The target is a nucleotidyltransferase from Bacteroidota.

Target sequence: MPALLTKEIIFKKLESNKSRLVDFGVQEIGLFGSYVNNQATEKSDIDLLVDFQKDKKTLRNYLRIVYFLEDLFDKKVELITKQSLSKHIGPHILKSVEYVSIAD

Starting minibinder: SYQREFLRLLRQFASAVKSGDEERRNAVLERMLDLPVESEAIPKLIRALSAYDPRKPEDREFLEKAAENLSEDSTDEEIERKVLRR

Computed backbone of the complex, before any changes:
């Protein structure tokens, strides 16, 4: 049976794994793009915005998190860091993103 | 900026692939993985390089395009357009 991957399911899975996300150094994670707007199709990638602790911002850690999330959702994940947002696209993403509640 | 260092290491990765030096290829990748995340495009490149399979012609083609078309001063937009789109 195909799972209906919705905004609500994505949030639940992220919340259920927040201790692992904290271990990766994630300070914030949020959903944007087609899933947050309820416009996703079966071919849509999951678009996530992440903010890392300063000392965890390596490409190695980025890959570990991407692979963890792709395994969690069984879908391709587009993971963008807040630190890498462009001045042209960043404001649009920040306006639409909905964050998961994790450790403050 | 560490983007310049990443793109310089990319050329070393490509050279190691061309010479068949698997140990050097892996060593260069390890150096790339320790670099900080500074751009939108570089993480996509590292994802492709970390999954590199020398038996897949599409991976070889990707690497050749990246090594030929990118310089240490390439922008995120150039990386995306010249390498990641196709």
């Amino acid at each position: 049976m195909p799972a209906l991957l919705t905004k609500e399911i994505i949030f639940k899975k992220l919340e259920s794994n927040k201790s692992r996300l904290v271990d990766f150094g994630v300070q914030e994670i949020g959903l944007f793009g087609s899933y947050v707007n309820n416009q996703a199709t079966e071919k849509s990638d999951i678009d996530l915005l992440v903010d890392f602790q300063k000392d965890k911002k390596t490409l190695r850690n980025y890959l570990r998190i991407v692979y963890f999330l792709e395994d969690l959702f069984d879908k391709k994940v587009e993971l963008i860091t807040k630190q890498s947002l462009s001045k042209h696209i960043g404001p649009h993403i920040l306006k639409s993103v909905e964050y998961v509640s994790i450790a403050d | 900026s560490y983007q310049r260092e990443f793109l310089r290491l990319l050329r070393q990765f490509a050279s190691a692939v061309k010479s068949g030096d698997e140990e050097r290829r892996n060593a260069v990748l390890e150096r790339m993985l320790d670099l900080p995340v500074e751009s939108e495009a570089i993480p996509k490149l590292i994802r492709a390089l970390s999954a590199y399979d020398p038996r897949k012609p599409e991976d070889r083609e990707f690497l050749e395009k990246a090594a030929e078309n990118l310089s240490e001063d390439s922008t995120d937009e150039e990386i995306e357009r010249k390498v990641l789109r196709r």

Every structure and outcome here comes from computation, and no affinity has been measured.

## Trial 1

How does L35Q rate as a change to the binder? Most likely neutral for predicted binding. This loop residue hydrogen-bonds to the target's L59 backbone to backbone, and glutamine keeps that bond, which plausibly explains the tolerance. The starting design remains the baseline.

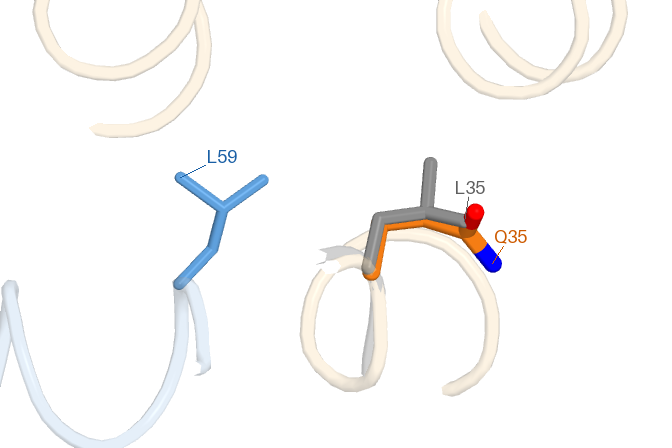
L35Q beside target L59, with the old side chain gray, the new one orange and the target blue. Only one of the repeated predictions is pictured each time, with dashes for its possible hydrogen bonds; some don't hold up in repeat predictions, and the text doesn't count them.

## Trial 2

Is predicted binding diminished in the L35T+V37D variant? Yes, greatly, and no reliable complex emerges. In the baseline's loop, V37 bonds to the target's K57 backbone and nestles against its T58, L59 and T81. A charge probably suits that spot poorly, though the two mutations cannot be separated here.

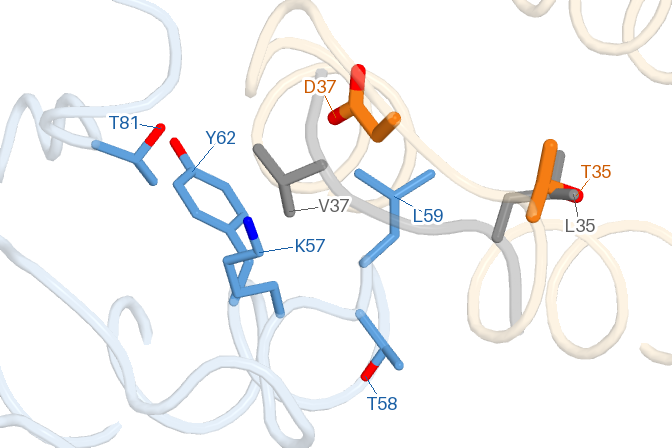
L35T+V37D overlaid on the earlier pose, near target K57, T58, L59, Y62 and T81.

## Trial 3

Gain, loss or no change from P36I? A large predicted loss, with no dependable binding mode. Proline only grazes the target's K57, T58 and L59, so contacts explain little. Its rigid ring may shape the loop for the backbone bonds on either side.

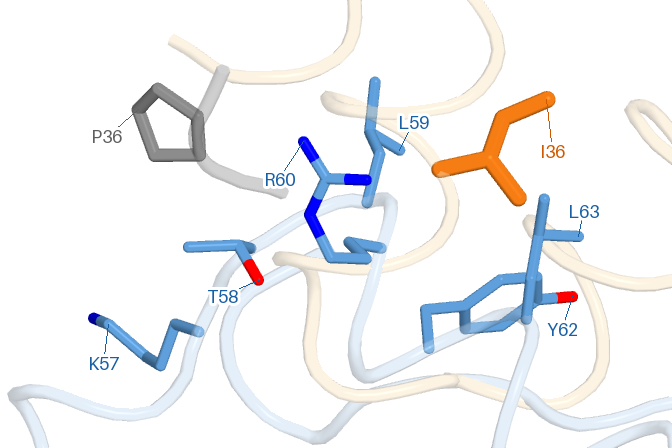
P36I overlaid on the earlier pose, near target K57 to R60.

## Trial 4

Does E38D+E40Q reduce predicted binding? No, it increases it, and this becomes the baseline. Loop position 38 makes no lasting target contact before or after. In helix 3, E40 lay against the target's I80, whereas Q40 touches its S84 and hydrogen-bonds to that backbone. The binder's R47 loses a bond to the target's V77 backbone. An amide can donate hydrogen bonds that a carboxylate cannot, which may help, but neither mutation is tested alone.

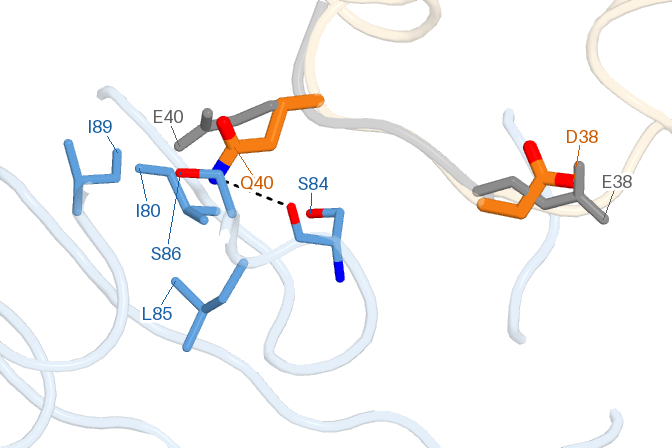
E38D+E40Q near target I80, S84 and S86.

## Trial 5

Is F6L+L33E likely to hurt the interaction? Yes, the prediction is far worse, and the binder finds no convincing placement. F6, in helix 1, rested on the target's L59. L33, in helix 2, leaned on the target's R60 and made backbone bonds with both residues. Losing nonpolar bulk at two sites may undermine this patch.

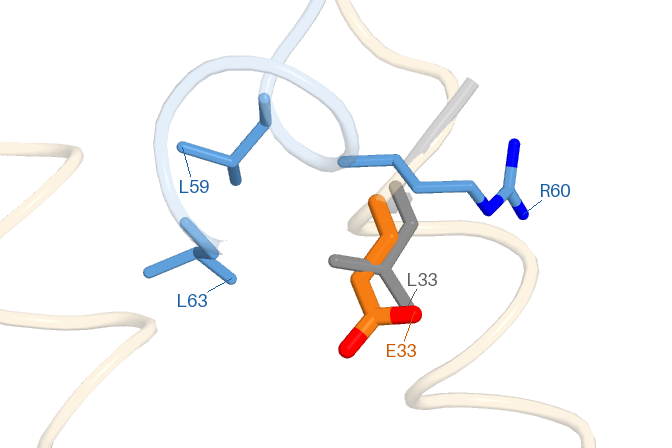
L33E near target L59, R60 and L63.

## Trial 6

How does L33E rate by itself? Most likely harmful to predicted binding. Glutamate keeps the backbone bonds and adds a salt bridge to the target's R60, but the binder's P43 loses touch with the target's L59. The ion pair apparently fails to repay the loss of leucine. The milder drop suggests that F6L contributed to the previous result.

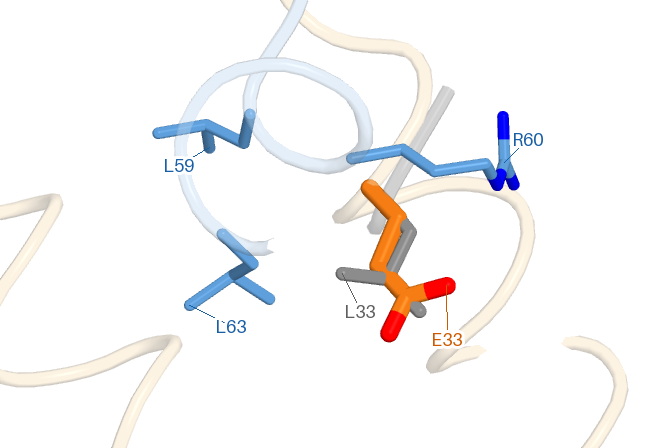
L33E alone, near target L59, R60 and L63.

## Trial 7

Is predicted binding diminished in the R47Q variant? Yes, sharply. From helix 3, arginine lies against the target's L63 and forms a salt bridge with its E70. The shorter, uncharged glutamine keeps only the L63 contact, so that bridge appears important.

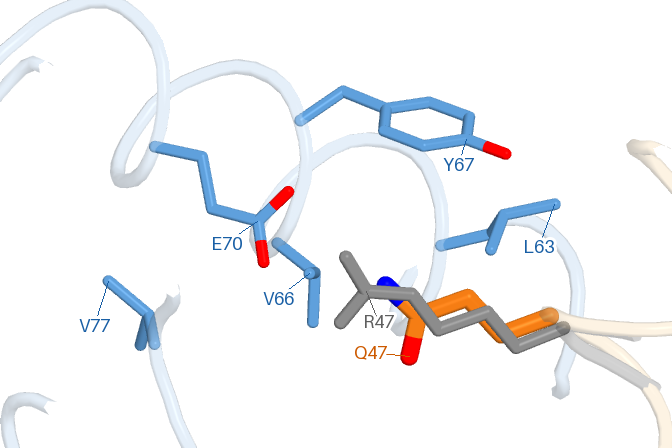
R47Q near target L63, V66, Y67 and E70.

## Trial 8

Gain, loss or no change from L33K? A large predicted loss. Lysine keeps the backbone bonds and reaches the target's L63, but puts positive charge beside its R60. The binder's F6 and I42 leave the target's L59, and I46 leaves L63. New contacts, including a salt bridge from binder K44 to target E78, seem too little compensation.

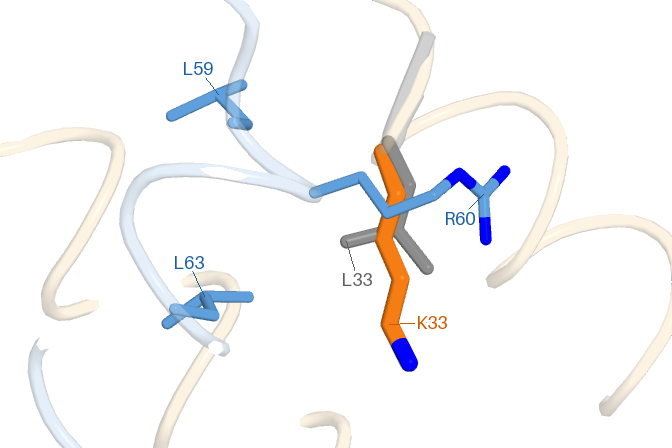
L33K near target L59, R60 and L63.

## Trial 9

Does E30F reduce predicted binding? Yes, heavily, leaving no trustworthy complex. E30, in helix 2, holds the target's R60 through a salt bridge and a backbone hydrogen bond. Phenylalanine cannot supply the negative charge, which is the likely cause.

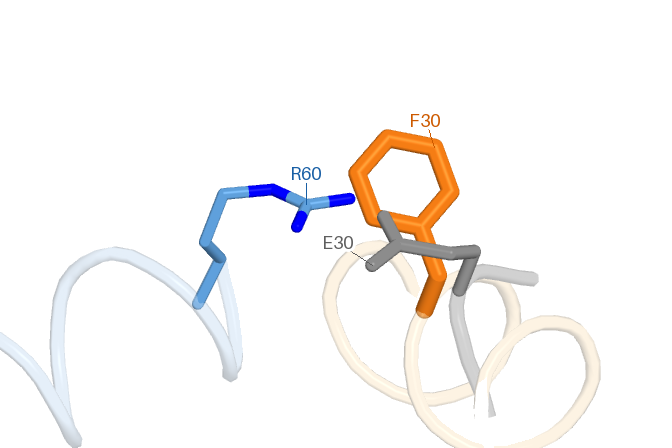
E30F overlaid on the earlier pose, beside target R60.

## Trial 10

Would you expect V37E to hurt the interaction? Yes, it is predicted to hurt badly, and the binding mode becomes uncertain. Valine fits among the target's T58, L59 and Y62. As with V37D earlier, burying a carboxylate there is probably costly.

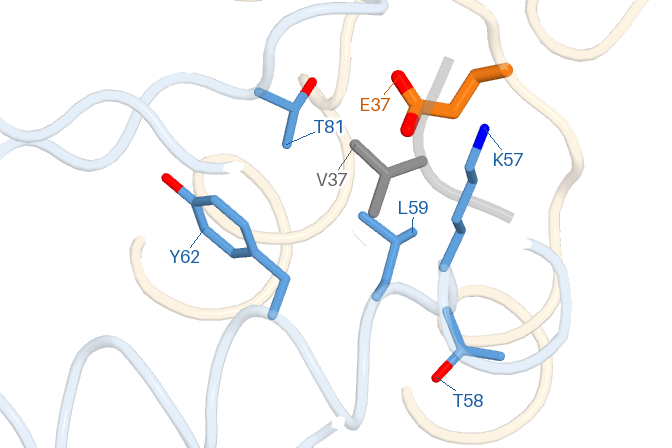
V37E overlaid on the earlier pose, near target K57, T58, L59, Y62 and T81.

## Trial 11

How does L35D rate? Most likely very harmful, with no credible complex predicted. Glutamine was tolerated here, so the backbone bond to the target's L59 does not require leucine. A short, charged side chain may instead distort the loop that presents it.

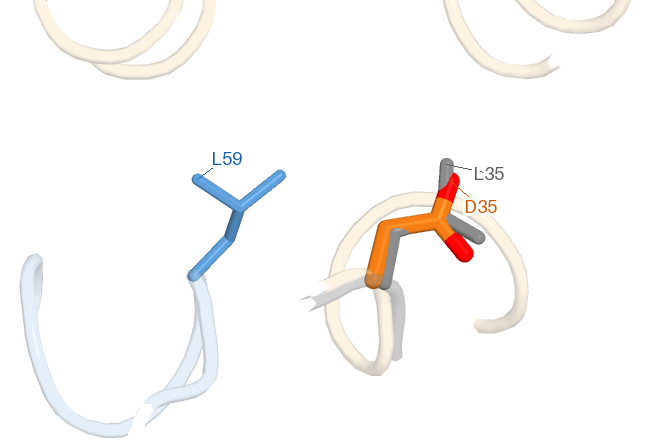
L35D beside target L59.

## Trial 12

Is predicted binding diminished in the P43G variant? No, it is essentially undiminished. This helix 3 proline sat against the target's L59 and Y62, which glycine hardly reaches. The binder's Q40 moves from target S84 to I80, while R47 gains target V66 and its bond to V77, perhaps offsetting the loss. The baseline stays.

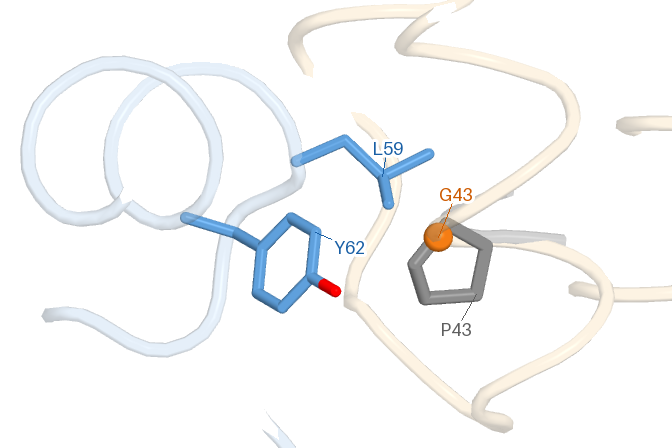
P43G near target L59 and Y62.

## Trial 13

Gain, loss or no change from M32F+L33F? A large predicted loss, without a reliable docked structure. In helix 2, M32 only brushed the target's L59, while L33 lay against its R60. Two rings may crowd the backbone bonds here, though either mutation could be responsible.

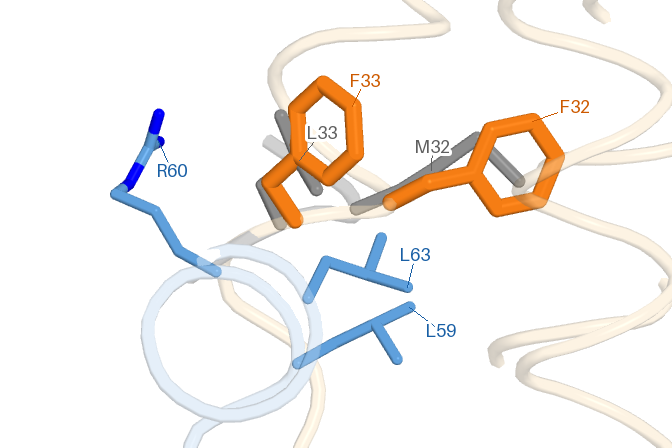
M32F+L33F overlaid on the earlier pose, near target L59, R60 and L63.

## Trial 14

Does I46A reduce predicted binding? No, it increases it, giving a new baseline. Isoleucine touched the target's L59 and L63, and alanine keeps only L59. The binder's R47 now meets the target's Y67, while V37 loses target T58. The contacts offer no clear explanation, but a smaller residue may let helix 3 settle more comfortably.

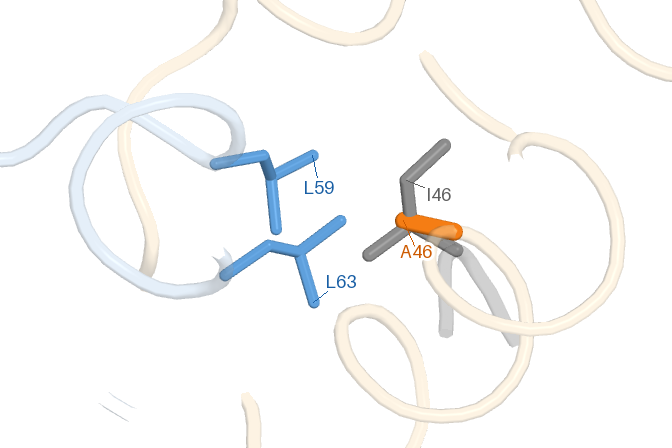
I46A near target L59 and L63.

## Trial 15

Is L33E+P43A likely to hurt the interaction? No, predicted binding stays about the same, and the baseline is unchanged. E33 again bridges to the target's R60 and now touches its L63. A43 keeps the target's Y62 but gives up L59, and the binder's Q40 trades target S84 for a hydrogen bond to Y62. P43A may offset the cost of L33E, although the baseline has also changed since trial 6.

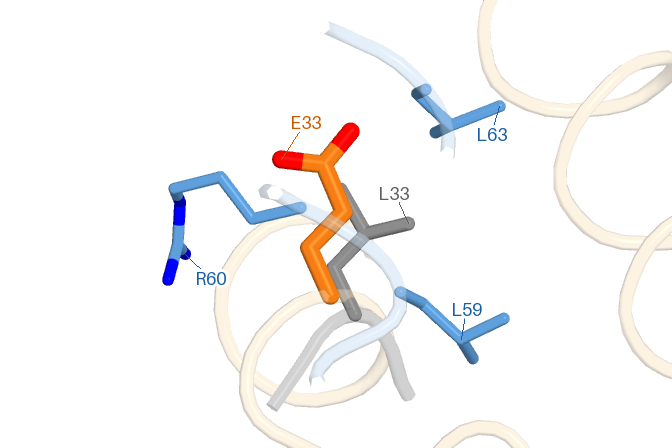
L33E, from the paired variant, near target L59, R60 and L63.

## Trial 16

How does L33E+P57K rate? Most likely harmful to predicted binding. The binder's position 57, in helix 4, has no stable target contact with either side chain. E33 forms its usual salt bridge to the target's R60, and the decline resembles that of L33E alone, though P57K could contribute.

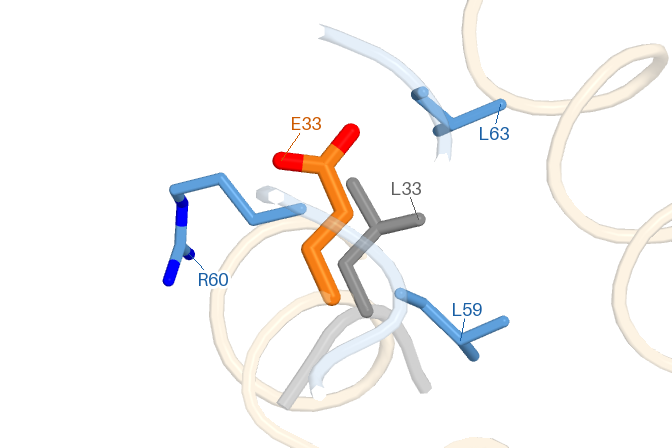
L33E near target L59, R60 and L63.

## Trial 17

Is predicted binding diminished in the L29F+P43A variant? No, it is enhanced, and this becomes the baseline. In helix 2, L29 had no lasting target contact, and F29 just brushes the target's L63. A43 retains target Y62 and releases L59, which the binder's L33 now touches. V37 gains contacts with target K57 and T58, while Q40 leaves target S84 and R47 leaves Y67. The loop may sit more snugly, but the credit belongs to the pair.

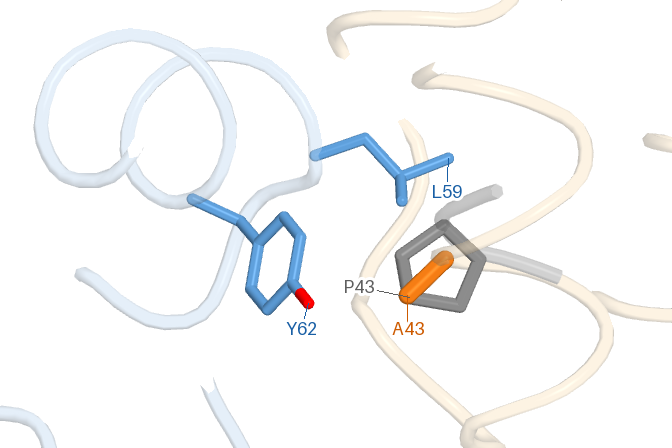
P43A near target L59 and Y62.

## Trial 18

Gain, loss or no change from L33D+A51V? A predicted loss. Aspartate keeps leucine's contacts and adds a salt bridge to the target's R60, while position 51, in helix 3, only skims the target's Y67 either way. Elsewhere, V37 loses one bond to target K57, Q40 loses its bond to Y62, and S50 no longer packs against Y67. This echoes the cost of charge at 33, though A51V may share the blame.

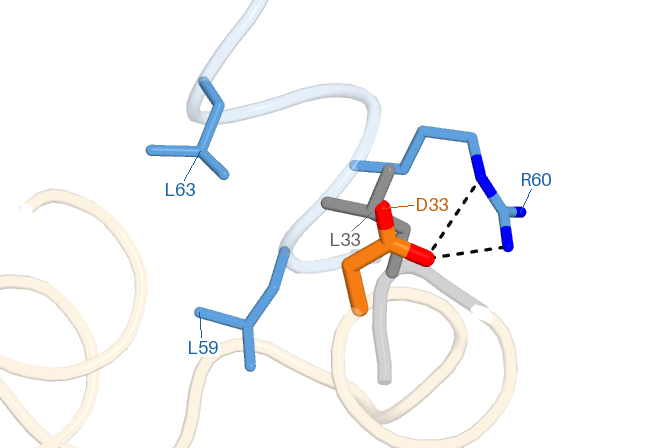
L33D near target L59, R60 and L63.

## What this target wants

The best design comes from trial 17. It carries L29F+E38D+E40Q+P43A+I46A and has a confidently modelled interface, with predicted binding far better than at the start.

Final sequence: SYQREFLRLLRQFASAVKSGDEERRNAVFERMLDLPVDSQAIAKLARALSAYDPRKPEDREFLEKAAENLSEDSTDEEIERKVLRR

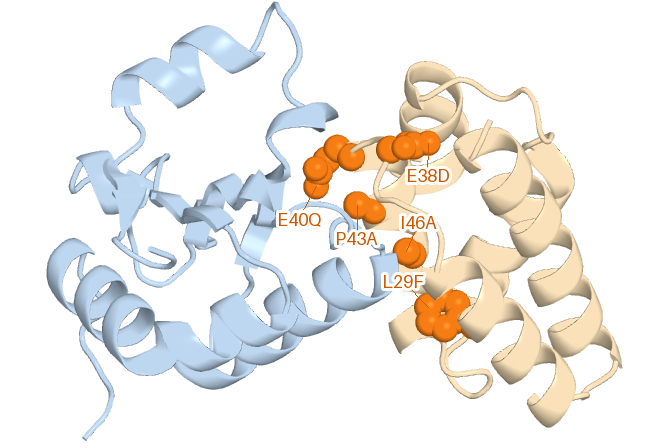
The final complex, with the target pale blue, the binder pale orange and the changed side chains as orange spheres.

The predictions favor a nonpolar collar around the target's L59, supplied by the binder's F6, L33, V37, I42 and A46, with backbone bonds from positions 33, 35 and 37 to the target's K57, L59 and R60. They favor keeping P36, and leucine or glutamine at 35.

Around that collar, they favor matched charges: binder E30 and D34 for the target's R60, and binder R47 for its E70. Along helix 3, small residues suffice at 43 and 46, while Q40 hydrogen-bonds to the target's Y62 and L79 backbone, and S50 to its Y67.

They disfavor acids at 37, aspartate at 35, and removing the charge at 30 or 47. Position 33 is best left as leucine, since no charged replacement improves the prediction, even when it adds a salt bridge.